Scientist: The target is the HTH-type transcriptional regulator ywnA from Elizabethkingia, possibly just one domain of it.

Target sequence: MLNNLRFATAIHILVLLEKNPEVWMSSEYIAGSINVNPVVVRKEIKNLKALGYIQSKEGKGGGAKLATDAGKITLAAIYRSVSEDQKGKLNSPNPACPVGRQINEHLTDLYEEINRKTEEVLGQYTLENYSKQFK

Our starting binder is a 63-residue minibinder: SLKAIEDAIFDFFEDVEDIVFEFKEEVKENAESEEDFKKAYEKRSEEFMEKYQEFKEKMKAAQ

Structure prediction before any mutation:
Amino acid sequence: MLNNLRFATAIHILVLLEKNPEVWMSSEYIAGSINVNPVVVRKEIKNLKALGYIQSKEGKGGGAKLATDAGKITLAAIYRSVSEDQKGKLNSPNPACPVGRQINEHLTDLYEEINRKTEEVLGQYTLENYSKQFK
Amino acid sequence: SLKAIEDAIFDFFEDVEDIVFEFKEEVKENAESEEDFKKAYEKRSEEFMEKYQEFKEKMKAAQ
Repeated sequence: MLNNLRFATAIHILVLLEKNPEVWMSSEYIAGSINVNPVVVRKEIKNLKALGYIQSKEGKGGGAKLATDAGKITLAAIYRSVSEDQKGKLNSPNPACPVGRQINEHLTDLYEEINRKTEEVLGQYTLENYSKQFK
Repeated sequence: SLKAIEDAIFDFFEDVEDIVFEFKEEVKENAESEEDFKKAYEKRSEEFMEKYQEFKEKMKAAQ
């Protein structure tokens, strides 16, 4: 939830690529355009590439482009990818402490409810309709 | 507008972070039984549903 910067970074990368479909954009150019550290941009590009949303080309004249139709990328899918990375931030329970285990169980239930409802709203928005707001 | 959509999303994320923080603090300080955990969860789930409805309305209005 939990990492608002990662969600925003992923969305802004995808919007920038959607608006420039004929250009292989370097991570340095993307970073300067959205005002984010290039290391963070490269990490997010790697994650988005693993999801099949971005393709990349190495070498001079290389960079990133969309690999998927912007109308098929939902904000919910991007939220899900970011929130799954955050699951490891639950408390580490003391095995001898029943309270610590119960906290993690109920916290997991609360996160699942939150994520499900959040995805219901964000699933109504595609990269295509969201990116129209930048014109 | 875009700013209105972004503001709605990040306001909601902030509200959710507050709810999770309050849940953790309440159960650490006060929970001694399974019934205590259930009551804390139900309270936070209700607060979440209120913020969720606000989130939905803001998103509709921002379009």

Where does it sit?

Colleague: Its two helices lie along a mostly helical stretch of the target, from Val99 to Phe134, and also reach the target's N-terminal region and Tyr79. All structures and outcomes here are computed, with each replacement judged from a predicted interface rather than measured.

Scientist: The binder's Tyr41 rests on the target's Asp109 and Leu110 and hydrogen-bonds to Glu113. What does arginine do in its place?

Colleague: It is predicted to boost binding, and this variant becomes the current lead. Arginine keeps the packing, hydrogen-bonds to Asp109's backbone and forms salt bridges with both acids. Its positive charge probably suits this acidic patch.

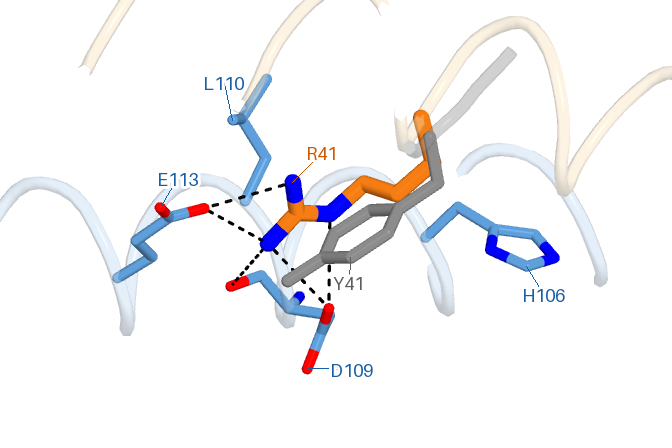
Arginine in place of Tyr41 near the target's Asp109, Leu110 and Glu113, with the old side chain gray, the new one orange and target residues blue. Here and below, any dashes link polar atoms that lie close in one sampled model; a bond that most other predictions lack is treated as absent in the text.

Scientist: And glutamate in place of the binder's Met49, which only grazes the target's Glu113 and Lys117?

Colleague: Predicted binding is essentially unchanged, so methionine stays. A salt bridge to Lys117 appears, but may barely repay the water those charges must shed.

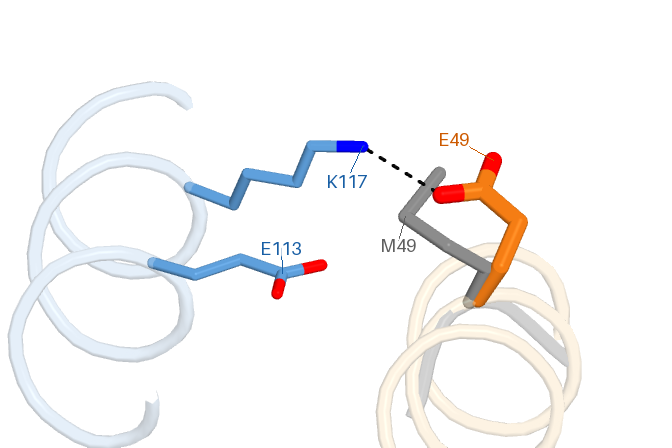
Glutamate in place of Met49, with the target's Glu113 and Lys117.

Scientist: What about lysine in place of the binder's Met59, which lies against the target's Val121 and Tyr125?

Colleague: That is computed to be strongly unfavorable. Lysine keeps both contacts and hydrogen-bonds to the target's Gln124, but the binder's Ile9 and Arg41 lose contacts elsewhere. A charge may sit poorly on this hydrophobic patch.

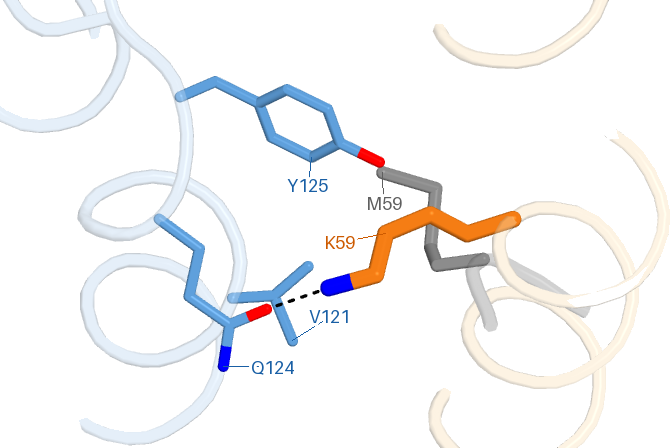
Lysine in place of Met59, with the target's Val121, Gln124 and Tyr125.

Scientist: Suppose the binder has tyrosine in place of Leu2, asparagine in place of Phe13, proline in place of Glu14 and leucine in place of Glu17. On the target, Leu2 touches Gln133 and Phe134, Phe13 touches Asn4, Phe7 and Tyr79, and Glu17 touches Met1. Glu14 has no lasting partner.

Colleague: Together they are predicted to diminish binding sharply, and the binder cannot be placed reliably. Losing an aromatic ring or putting proline in a helix could be responsible, but neither is isolated here.

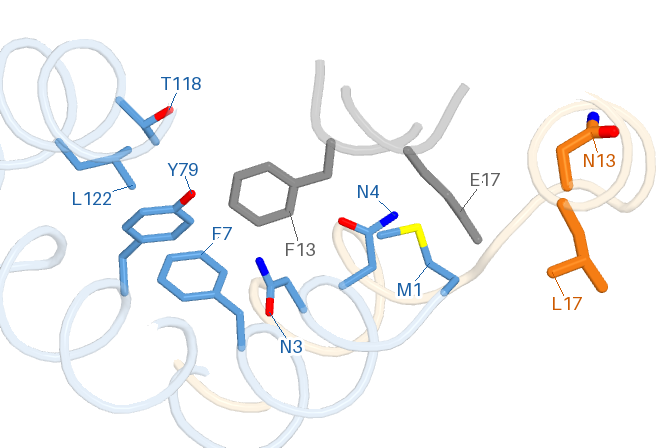
Asparagine in place of Phe13 and leucine in place of Glu17, overlaid on the earlier pose near the target's Met1, Asn4, Phe7 and Tyr79.

Scientist: The binder's Glu6 hydrogen-bonds to the target's His12. How does lysine fare in its place?

Colleague: It is computed to be neutral and is not kept. Lysine gives up that bond and just brushes the target's Tyr130, so the bond seems dispensable.

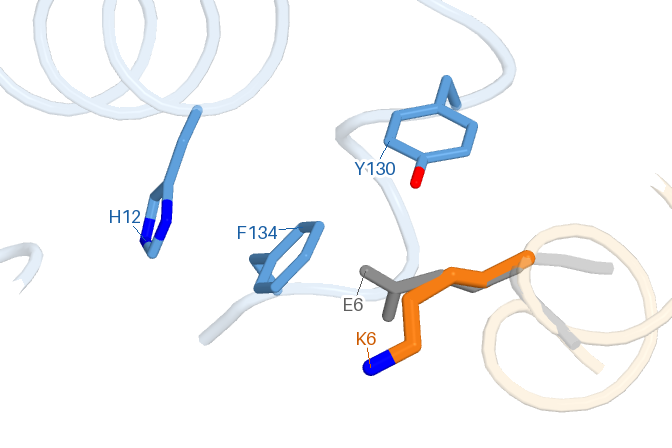
Lysine in place of Glu6, with the target's His12, Tyr130 and Phe134.

Scientist: Take leucine in place of Val16, tyrosine in place of Val20, histidine in place of Tyr52 and serine in place of Ala62. In order, those binder residues meet the target's Ile114; Tyr111; Lys117, Glu120 and Val121; and, faintly, Gln133.

Colleague: The combination is computed to be highly unfavorable. Leucine and serine keep the old contacts, tyrosine reaches the target's Leu90 and Leu107 instead of Tyr111, and histidine retains only Val121. Crowding or lost hydrogen bonds might explain it, but no single replacement can be blamed.

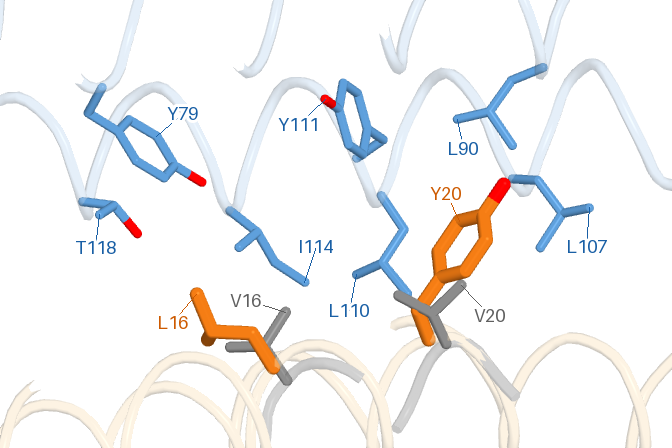
Tyrosine in place of Val20 and leucine in place of Val16, with the target's Leu90, Leu107, Tyr111 and Ile114.

Scientist: What of isoleucine in place of the binder's Phe37, which nestles against the target's Gln102, Ile103 and His106?

Colleague: Predicted binding holds steady, and so does the current lead. Isoleucine reaches the same three residues, suggesting that the ring is optional.

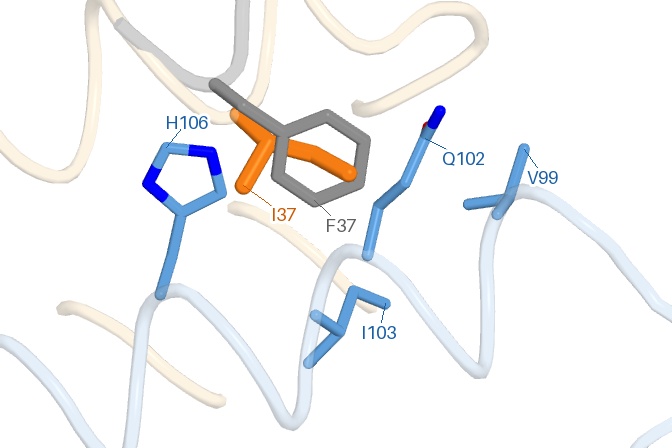
Isoleucine in place of Phe37, with the target's Gln102, Ile103 and His106.

Scientist: And tyrosine in place of the binder's Ile5, which contacts the target's Tyr130 and Gln133?

Colleague: It is computed to make little difference and is set aside. The ring adds the target's Tyr125, perhaps offset by the binder's Ile9 leaving the target's Leu122.

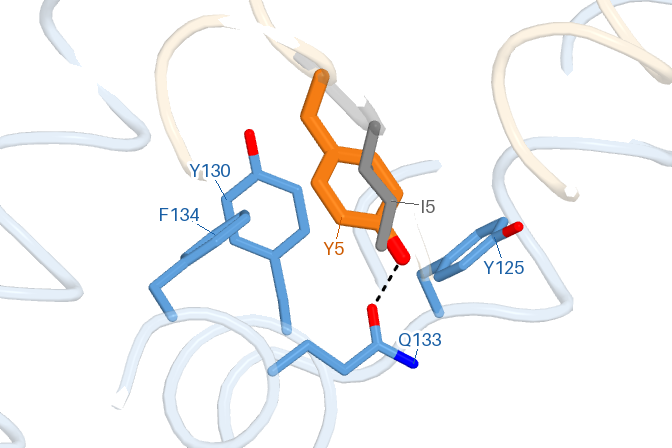
Tyrosine in place of Ile5, with the target's Tyr125, Tyr130 and Gln133.

Scientist: Consider serine in place of Ile5, glutamine in place of Lys24, glutamate in place of Phe37 and asparagine in place of Arg41. The binder's Lys24 leans on the target's Leu107, and the others have the partners already described.

Colleague: This variant is predicted to diminish binding greatly, with no dependable pose emerging. Removing two hydrophobic side chains and the arginine's salt bridges together probably costs too much.

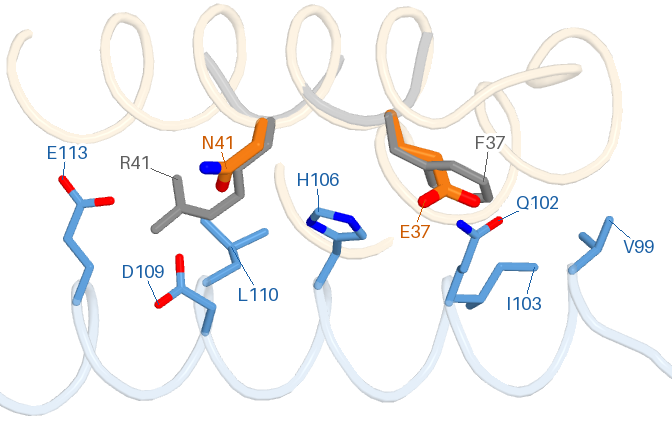
Glutamate in place of Phe37 and asparagine in place of Arg41, superimposed on the earlier pose near the target's Ile103, His106, Asp109 and Glu113.

Scientist: How about leucine in place of Phe13, phenylalanine in place of Glu14, proline in place of Met49 and isoleucine in place of Gln63? The binder's Phe13 has its three partners, Glu14 none and Met49 only glancing ones, while Gln63 hydrogen-bonds to the target's Tyr125.

Colleague: These are computed to be very unfavorable. On the target, leucine touches Leu2 and Asn4 but misses Phe7 and Tyr79, phenylalanine skims Asn4, and isoleucine moves to Gln133. Proline has no steady contact and may distort the second helix, though the causes cannot be separated.

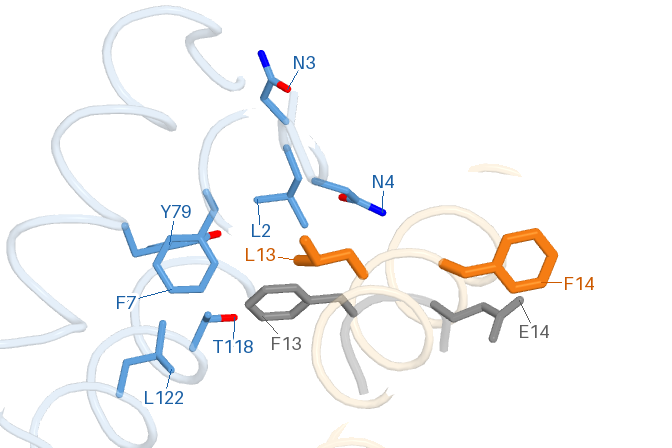
Leucine in place of Phe13 and phenylalanine in place of Glu14, with the target's Leu2, Asn4, Phe7 and Tyr79.

Scientist: Now phenylalanine in place of Leu2, asparagine in place of Glu6, isoleucine in place of Phe23 and tyrosine in place of Met59. The binder's Phe23 covers the target's His106, Leu107 and Leu110, and the rest sit as before.

Colleague: The set is predicted to diminish binding severely, and the binder's position becomes uncertain. Altered packing at both ends of the site may matter, but there are no trustworthy contacts to check.

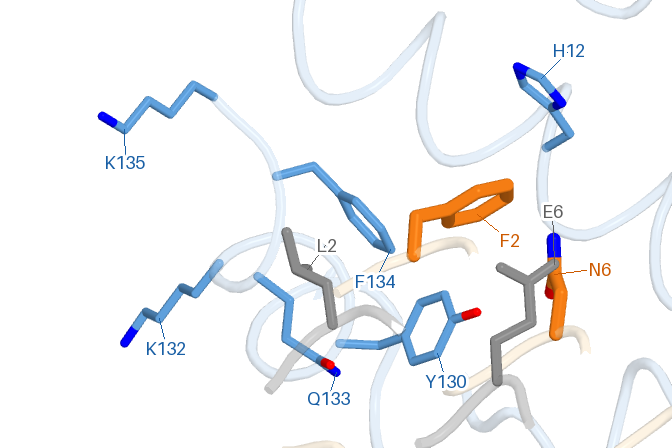
Phenylalanine in place of Leu2 and asparagine in place of Glu6, with the target's His12, Tyr130, Gln133 and Phe134.

Scientist: The binder's Glu17 touches the target's Met1 and hydrogen-bonds to its backbone. What happens with valine in its place?

Colleague: The computed effect is negligible, so glutamate remains. Valine packs against the target's Met1 and Leu2, possibly making up for the lost bond.

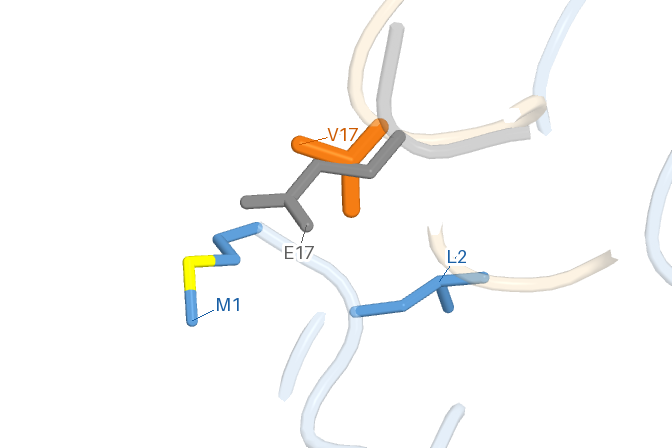
Valine in place of Glu17, with the target's Met1 and Leu2.

Scientist: And tryptophan in place of the binder's Tyr52, which packs against the target's Lys117 and Val121 and hydrogen-bonds to Glu120 and the Lys117 backbone?

Colleague: Predicted binding stays level, and tyrosine is retained. Tryptophan exchanges the Glu120 bond for packing and keeps the rest, so either large ring appears to serve.

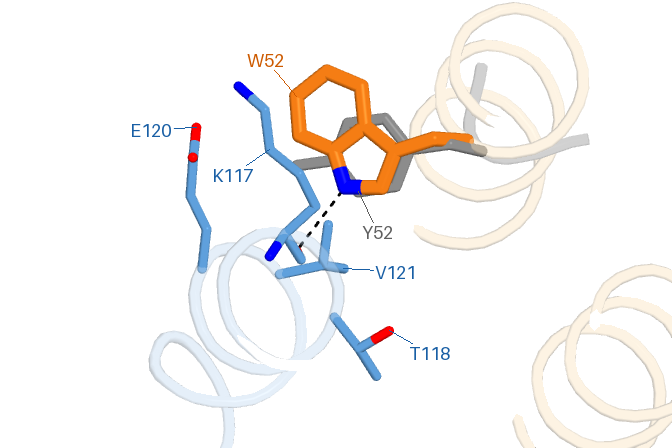
Tryptophan in place of Tyr52, with the target's Lys117, Glu120 and Val121.

Scientist: What about alanine in place of the binder's Arg41, which bridges the target's Asp109 and Glu113?

Colleague: Alanine is computed to be deeply unfavorable. It touches only the target's His106. Both tyrosine and arginine reach the acids and Leu110, so length and polar bonding probably matter, with charge a further benefit.

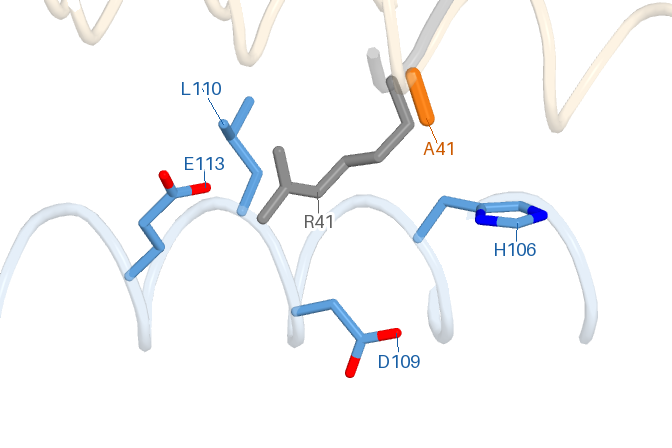
Alanine in place of Arg41, with the target's His106, Asp109, Leu110 and Glu113.

Scientist: And proline in place of the binder's Phe13, which sits against the target's Asn4, Phe7 and Tyr79?

Colleague: It is predicted to diminish binding substantially. Only the Asn4 contact survives, and the binder's Glu6, Ile9 and Phe10 also lose contacts. Lost aromatic packing and a disturbed helix are both plausible causes.

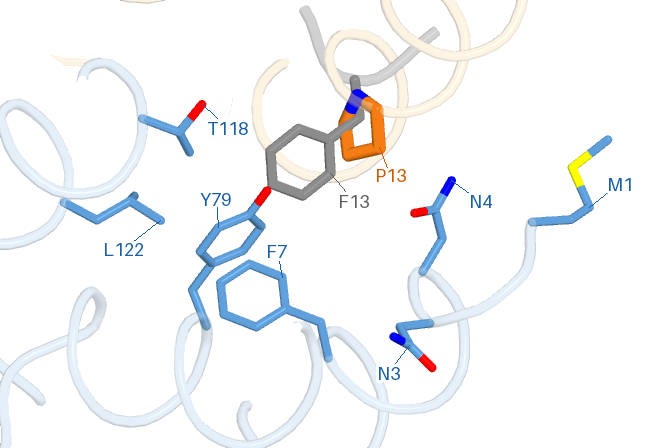
Proline in place of Phe13, with the target's Asn4, Phe7 and Tyr79.

Scientist: What if aspartate stands in place of the binder's Glu6, the partner of the target's His12?

Colleague: That is computed to be about even and is not adopted. The shorter acid hydrogen-bonds to the target's Tyr130 instead, apparently a fair exchange.

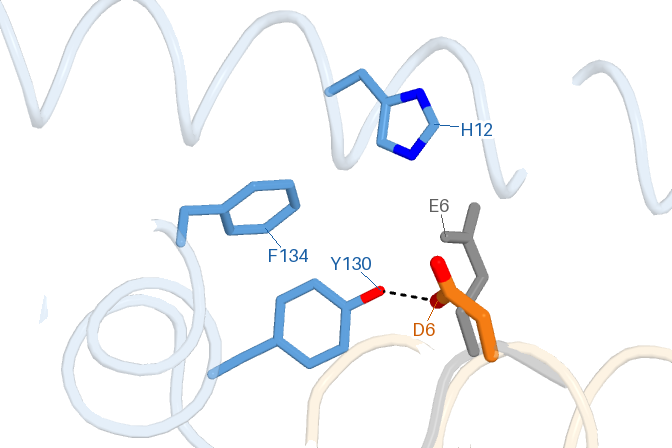
Aspartate in place of Glu6, with the target's His12, Tyr130 and Phe134.

Scientist: The binder's Phe48 lies against the target's Glu113, Ile114 and Lys117. What does tyrosine do in its place?

Colleague: It is computed to be markedly unfavorable, despite new hydrogen bonds to the target's Thr118 and Ile114 backbone. Packing with Glu113 disappears. Burying the hydroxyl may cost more than those bonds return.

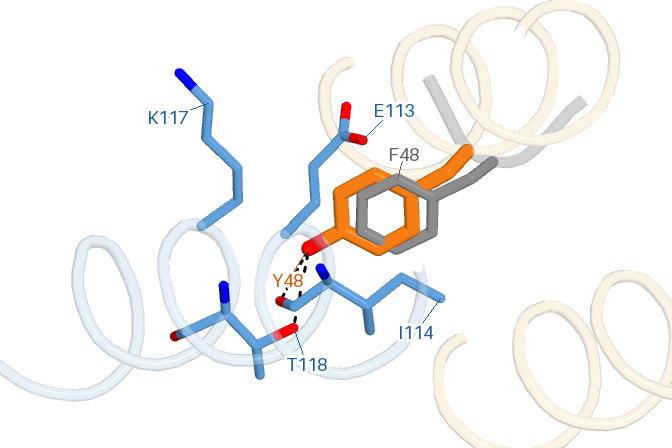
Tyrosine in place of Phe48, with the target's Glu113, Ile114, Lys117 and Thr118.

Scientist: Take isoleucine in place of Leu2, methionine in place of Ile5, isoleucine in place of Phe37 and arginine in place of Glu46. The binder's Leu2 and Ile5 meet the target's C-terminal end, Phe37 sits by its Ile103, and Glu46 has no regular partner.

Colleague: They are predicted to boost binding, and all four enter the current lead. Methionine adds the target's Tyr125 and a backbone hydrogen bond to Gln133. The binder's Ile2 makes only light contact, Ile37 keeps the old partners and Arg46 has none. Closer packing around the target's Tyr130 may help, but no replacement earns the credit alone.

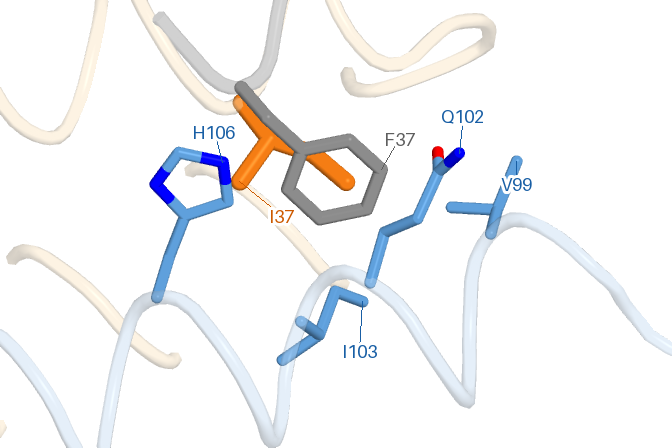
Isoleucine in place of Phe37, with the target's Gln102, Ile103 and His106.

Scientist: In this current lead, the binder's Glu6 hydrogen-bonds to the target's His12 and rests on Tyr130. How does lysine fare in its place here?

Colleague: Here it is computed to be favorable and is kept. Lysine packs against the target's Tyr130 and Phe134, with a backbone hydrogen bond to Gln133. It was neutral earlier, so the neighboring replacements may have created a better seat for it.

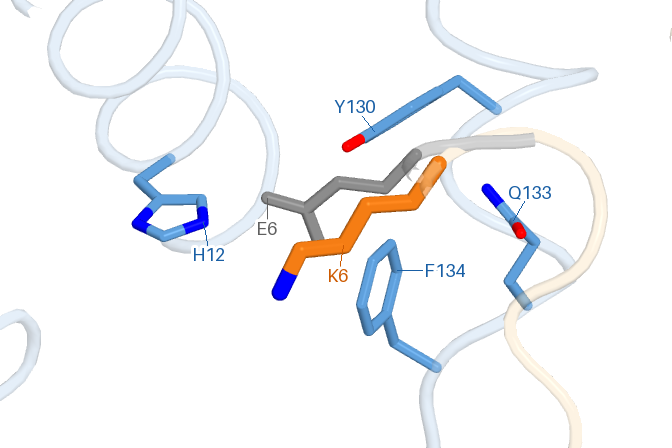
Lysine in place of Glu6, with the target's His12, Tyr130, Gln133 and Phe134.

Scientist: Which design comes out best overall?

Colleague: That one, which is predicted to bind far better than the start, with a confidently modelled interface. It carries Ile2, Met5, Lys6, Ile37, Arg41 and Arg46.

Final sequence: SIKAMKDAIFDFFEDVEDIVFEFKEEVKENAESEEDIKKAREKRSREFMEKYQEFKEKMKAAQ

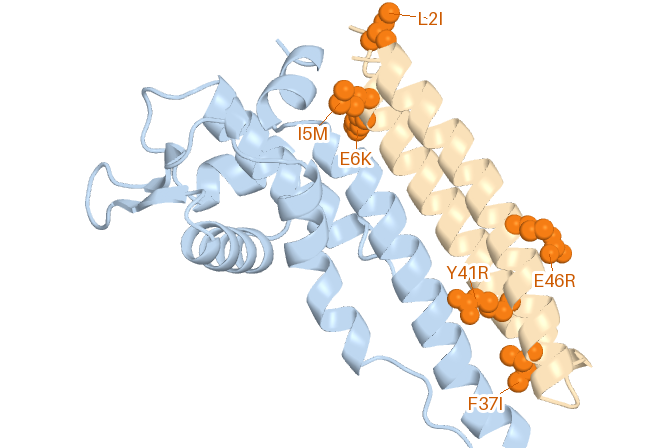
The final complex, with the target pale blue, the binder pale orange and side chains that differ from the start as orange spheres.

Scientist: So what does this target want from a binder?

Colleague: The predictions favor a hydrophobic face along both helices. That means phenylalanine at binder position 13 against the target's Phe7 and Tyr79, phenylalanine at 48 against its Ile114, and methionine at 59 against its Val121 and Tyr125. Position 52 accepts tyrosine or tryptophan, and 37 phenylalanine or isoleucine. Arginine is favored at 41, facing the target's Asp109 and Glu113. Lysine at 6 is favored by the target's C-terminal end, though only in the background that includes Met5.

They disfavor proline within the helices, a short side chain at 41, a hydroxyl on the ring at 48 and lysine at 59. An added hydrogen bond or salt bridge does not by itself promise better predicted binding.